# Substitutions in a minibinder against the B30.2/SPRY domain of Ret finger protein-like 4A

The binder covered a largely hydrophobic patch of strands and loops, bordered by charged side chains, on the B30.2/SPRY domain of human Ret finger protein-like 4A. All structures were modelled, and all effects on binding were predicted from those models rather than measured.

Target sequence: EPKLKSVLTMNPRMRKFQVDMTFDVDTANNYLIISEDLRSFRSGDLSQNRKEQAERFDTALCVLGTPRFTSGRHYWEVDVGTSQVWDVGVCKESVNRQGKIVLSSEHGFLTVGCREGKVFAASTVPMTPLWVSPQLHRVGIFLDVGMRSIAFYNVSDGCHIYTFIEIPVCEPWRPFFAHKRGSQDDQSILSICSVINPS

Starting binder sequence: SEEEEEEEKEKKEYRKEFKEKFKKKFKKLSKKDYEKFLKRAMKQVDKILEDVRKKRRKGEKVSKKYIEERFEVLLTLMASMIDDELDDDDDD

Backbone model:
């Protein structure tokens, strides 16, 4: 099967640094429905009525992961499934959470995103279109704070997608996840993949 | 040189091709918005064409289909960006 074959081809050294993380509910937009295990979310039509907090994205359909990375090497995988619009990566702790969010490196977001289920870009300024294989369903993200880089991979075939270099290291980096309000396709789920035993 | 003149002619032709596709896709934009977003898109077109020139000077064959596929991707990304910016234009 393609999923089994791509797991076997991913570099096991990166999985050595895999982080067991959950979504930080305090940051989650109120229209995101987060699973009980805090590892999956989808966009819904109804506000979840969470407490107002400065950390919460009040408009953008975004959520952060729980870690705050200041050093070391960290790896995680995001299952984007059949979602048509998403962005994943990291953001600075200090990014704007209120109102419209501009997903660019200039504003503290280092992400790879998808539009129409098949068109991909990195959050550079100006944006960098990415010419990836047509089936990107699981994104591997490798942050190396010491080397000041974050790299993105297609887990299915182990291929490199994009690397940001010379990233700032003056504040923590937070895992970042964004979705689009999907009234017609609101079953689209983004998941943090569980840490599994490397083979 | 003759090679530089042929490259420049091809670049002009592809820039025109993209502008025509952009016009078809975004014909409902106001003149102000159209010109703003076309300017941004043409910067990306020029990057695509420069990458093609570099590949060809390394001996790679780069087809018309390759270039047109990049144009279609760019048009899709531009559409998403334009929707995001104009949907939030009541604060401008």

The binder had 92 residues, so all higher numbers belong to the target. From its third helix, V73, T76 and L77 together covered target E116, V119, A121, M127, P129 and W131, while R70 leaned on W131 and S80 hydrogen-bonded to R115. Q44 in the second helix met P126 and M127, and D88 in the acidic tail touched K100. Each variant was built on the incumbent, the best design at that point, and compared with it.

Variant 1. T76V replaced a threonine that rested against target E116 and V119. Predicted binding was essentially unchanged, and the starting design remained the incumbent. Valine, similar in shape, kept both contacts, suggesting that the hydroxyl contributed little.

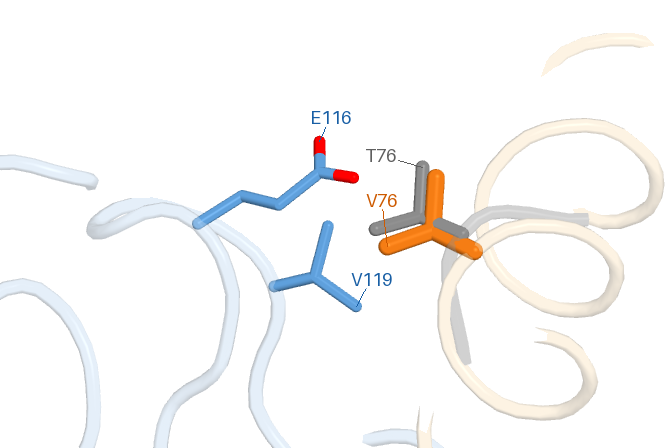
T76V beside target E116 and V119, with the old side chain in gray, the new one in orange and target residues in blue. Each close-up shows one of several predicted models, with close polar atoms joined by dashes; the text follows the consensus of the predictions, so the two can differ.

Variant 2. Q44M removed an amide that touched target P126 and hydrogen-bonded to the M127 backbone. The variant scored level with the incumbent and was not kept. Methionine lay against both residues, so added nonpolar contact may have offset the lost hydrogen bond.

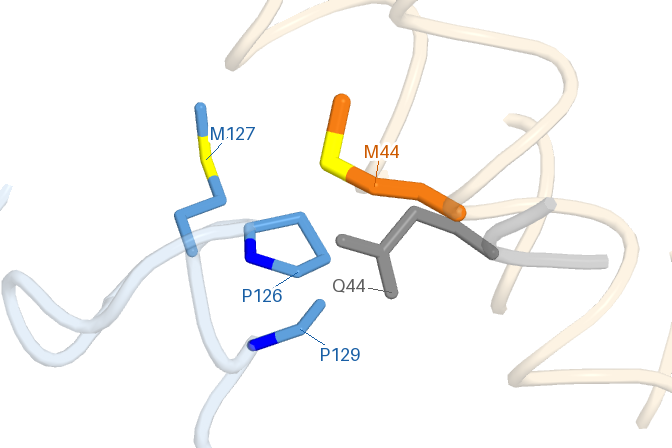
Q44M with target P126, M127 and P129.

Variant 3. V73I/E85Y altered two third-helix residues, a valine contacting target V119 and W131 and a glutamate grazing K100. The pair was predicted to impair binding and was dropped. The binder could not be placed reliably, so contacts offered no explanation, and this variant alone could not separate the two effects.

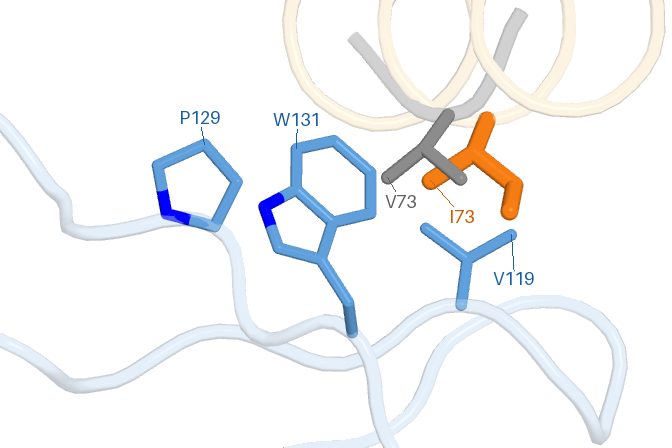
V73I with target V119, P129 and W131.

Variant 4. T76V/L86V combined the change beside target E116 and V119 with one at a tail leucine that lacked any stable target contact. It scored above the incumbent, and both substitutions were carried forward. V76 retained its partners, V86 made no lasting contact, and binder M81 now reached M127. Since T76V alone was neutral, L86V appeared to matter, by itself or in combination, although its own contacts did not show why.

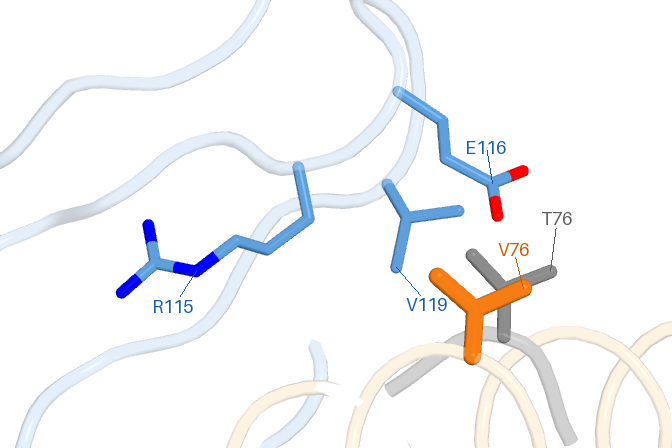
T76V with target R115, E116 and V119.

Variant 5. D84E lengthened a third-helix aspartate that formed a salt bridge with target K180 and a backbone hydrogen bond to K100. The prediction hardly moved, and the incumbent stood. Glutamate instead paired with R115 and bonded to the L103 backbone, apparently exchanging one set of polar interactions for a comparable one.

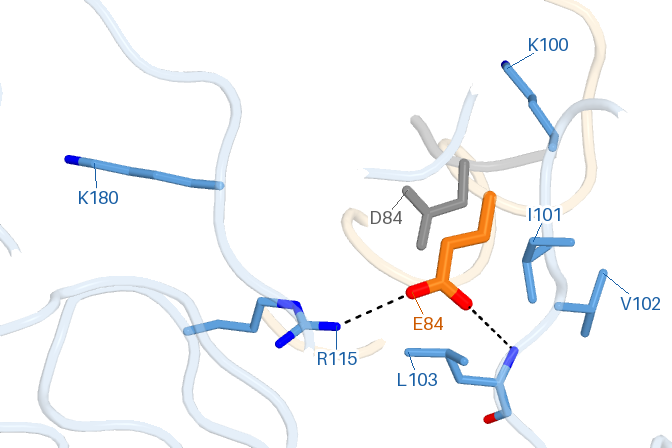
D84E with target K100, L103, R115 and K180 among the surrounding residues.

Variant 6. K55L/M78A replaced a second-helix lysine with no regular target partner and a third-helix methionine that brushed target M127. It scored about the same as the incumbent and was set aside. The binder shifted, with L55 meeting target P2 and L4, while A78 made no stable contact. Binder Q44 and L77 both lost their hold on M127, which may have cancelled any benefit of the new packing.

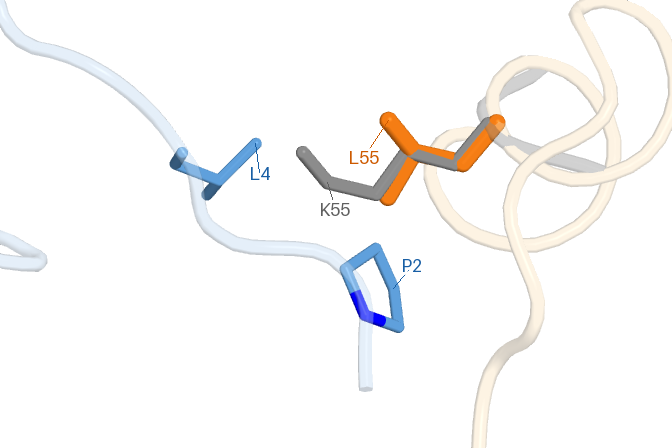
K55L with target P2 and L4, the old binder superimposed on the new pose.

Variant 7. E85L replaced a glutamate that lightly touched target V102. The substitution was predicted to impair binding and was rejected. Leucine only skimmed K100 and V102, although binder D88 gained a salt bridge to K100. A hydrophobic group at this edge probably buried too little surface to repay the loss of an acid near a lysine.

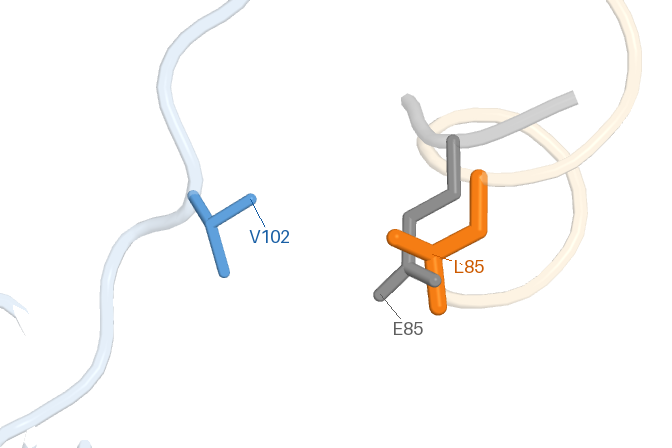
E85L beside target V102.

Variant 8. E85Y put an aromatic ring in place of the same glutamate at the fringe of target V102. It scored below the incumbent, which was retained. No dependable binding pose emerged to explain this. Tyrosine alone could thus have accounted for variant 3, and together with leucine it suggested a preference for glutamate over bulky uncharged residues.

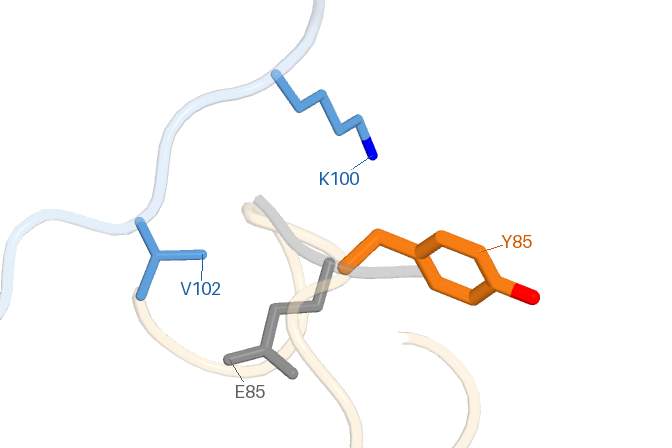
E85Y with target K100 and V102.

Variant 9. D87E extended a tail aspartate that was salt-bridged to target K100. Predicted binding stayed much the same, and the change was not adopted. E87 left the target, but neighbouring D88 took over the bridge, suggesting that the tail's acids could stand in for one another.

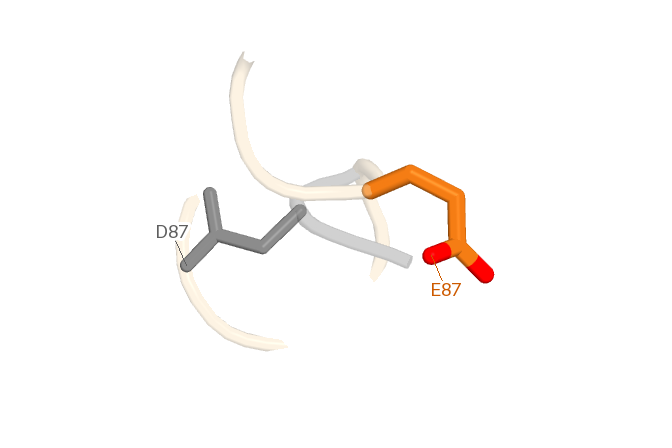
D87E, with the old binder superimposed on the new pose and no target residue near enough to draw.

Variant 10. R70V shortened the arginine lying against target W131. The variant scored on a par with the incumbent and was not kept. In a shifted pose, V70 touched P129 and binder K47 formed a salt bridge with E106, while Q44, V73 and L77 each lost an interaction. These gains and losses seemed to balance.

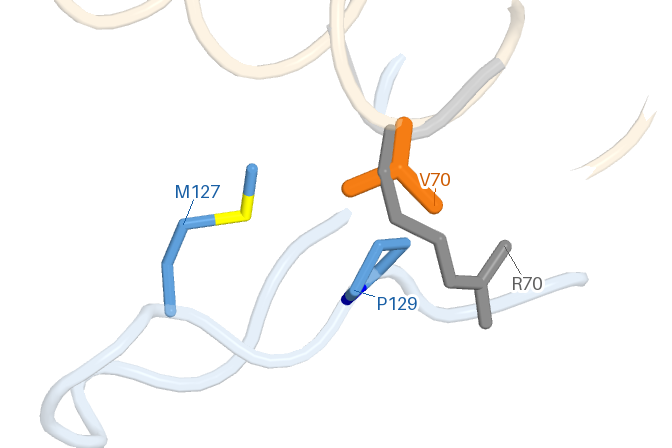
R70V with target M127 and P129, the old binder overlaid on the new pose.

Variant 11. M81E introduced a charge where a third-helix methionine contacted target M127. It was predicted to improve binding and became the incumbent. Glutamate preserved that contact, while binder D83 gained a salt bridge with K180 and V86 a backbone hydrogen bond to K100. The benefit may have come from better seating of the helix end and tail.

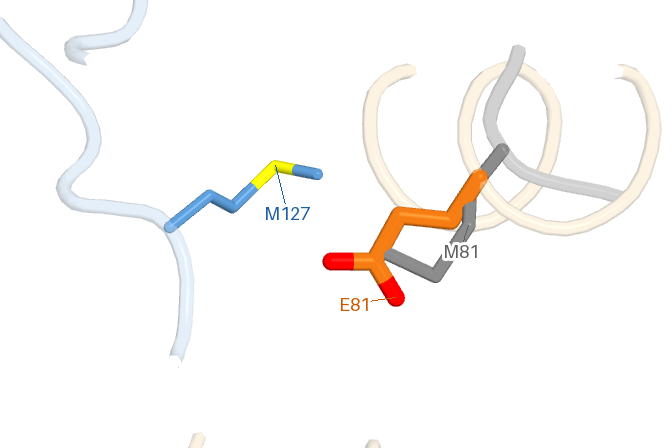
M81E beside target M127.

Variant 12. M78A trimmed a methionine that now had no persistent target contact. The variant scored far above the incumbent and replaced it. Alanine also stayed clear of the target, but binder R40 reached P126, D84 reached V102, and E81 hydrogen-bonded to the M127 backbone. Removing bulk plausibly let the helices settle more favorably. The absence of a gain in variant 6, which included K55L and lacked E81, suggested that this depended on context.

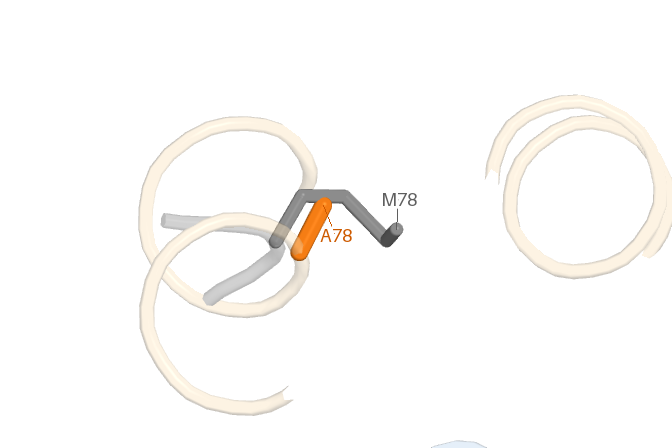
M78A, with no target residue near enough to draw.

Variant 13. R40M exchanged a second-helix arginine that rested on target P126. It scored below the incumbent and was discarded. Methionine still touched P126, so the contacts did not explain the decline. The arginine's charge may have suited this peripheral site better.

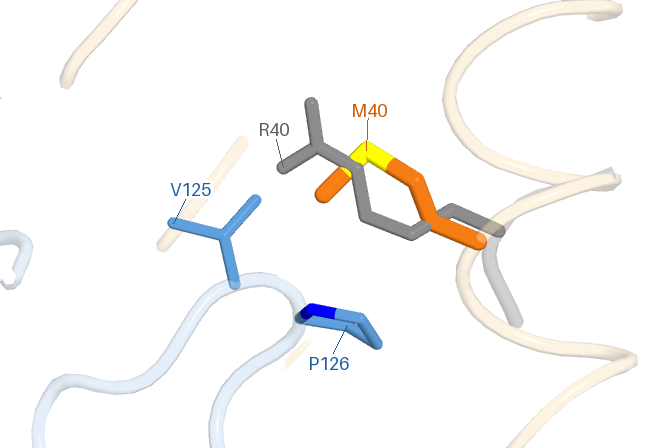
R40M with target V125 and P126.

Variant 14. E35K reversed the charge of a second-helix residue without a consistent target partner. The predicted effect was negligible, and the incumbent stayed. Lysine likewise remained off the target, which probably explained the tolerance. New contacts from binder I48 to W131 and L74 to P129 brought no evident advantage.

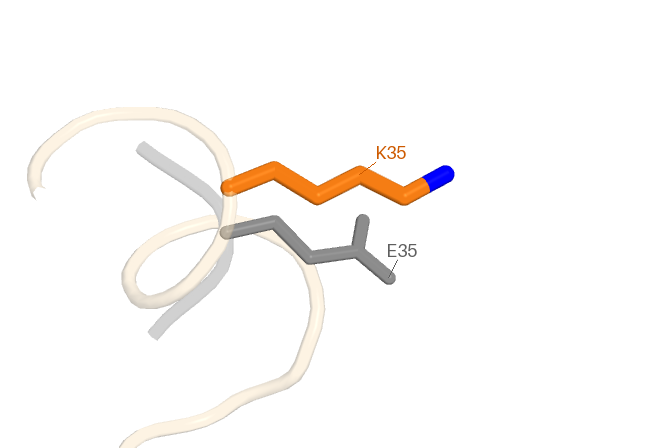
E35K, with no target residue within drawing distance.

Variant 15. Q44N/D84Q changed two residues that bonded to the target backbone: Q44 at M127, while touching P126, and D84 at L103, while touching V102. The pair was predicted to improve binding and was carried forward. Both hydrogen bonds survived, with N44 now against P129 and Q84 against L103. Binder K43, I48 and L74 gained contacts with P126, W131 and P129, respectively. The shorter amide may have drawn the second helix closer while glutamine fitted the loop, but neither substitution was tested alone.

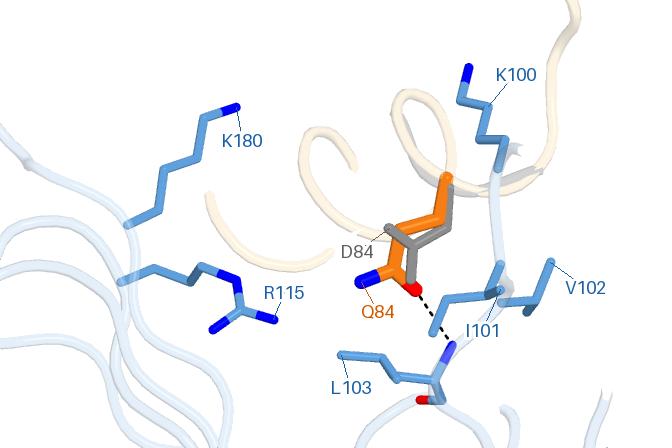
D84Q with target K100 through L103, R115 and K180.

Variant 16. S80E replaced the serine that touched and hydrogen-bonded to target R115. It scored about level with the incumbent and was not adopted. Glutamate formed a salt bridge with R115 and reached M127, but the cost of desolvating a larger, charged group may have absorbed the gain.

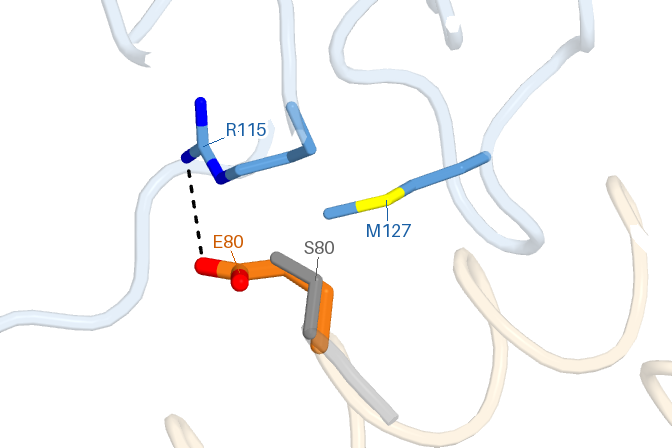
S80E with target R115 and M127.

The best design was variant 15, which carried Q44N/T76V/M78A/M81E/D84Q/L86V. It scored far above the starting design, and its interface was predicted with confidence.

Final binder sequence: SEEEEEEEKEKKEYRKEFKEKFKKKFKKLSKKDYEKFLKRAMKNVDKILEDVRKKRRKGEKVSKKYIEERFEVLLVLAASEIDQEVDDDDDD

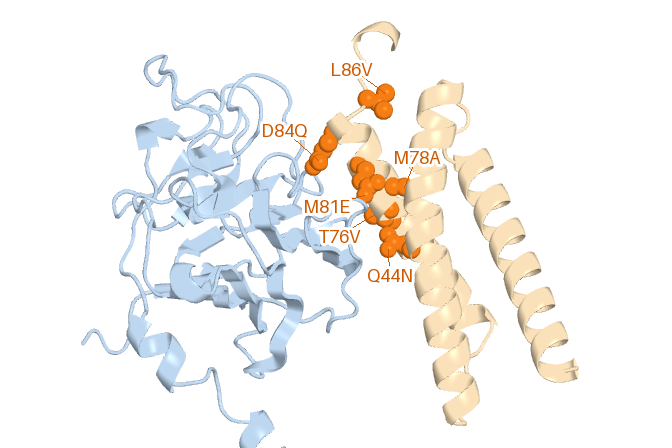
The final complex, with the target in pale blue, the binder in pale orange and side chains that differ from the start as orange spheres.

Overall, the predictions favored a nonpolar center, with binder I48, V73, L74, V76 and L77 covering target V119, A121, M127, P129 and W131, and R70 flanking W131. Around it, they favored polar side chains able to reach the target backbone, namely N44 and E81 at M127 and Q84 at L103. Serine sufficed at position 80 opposite R115, and the backbone hydrogen bonds of D83 and V86 held K100. Alanine was preferred at position 78 in a design already carrying E81, and valine at 86 alongside V76. The changes to avoid were leucine or tyrosine in place of E85 and methionine in place of R40, all of which made a charged rim position more hydrophobic. New salt bridges to R115, or packing gained at the expense of central contacts, offered no predicted advantage.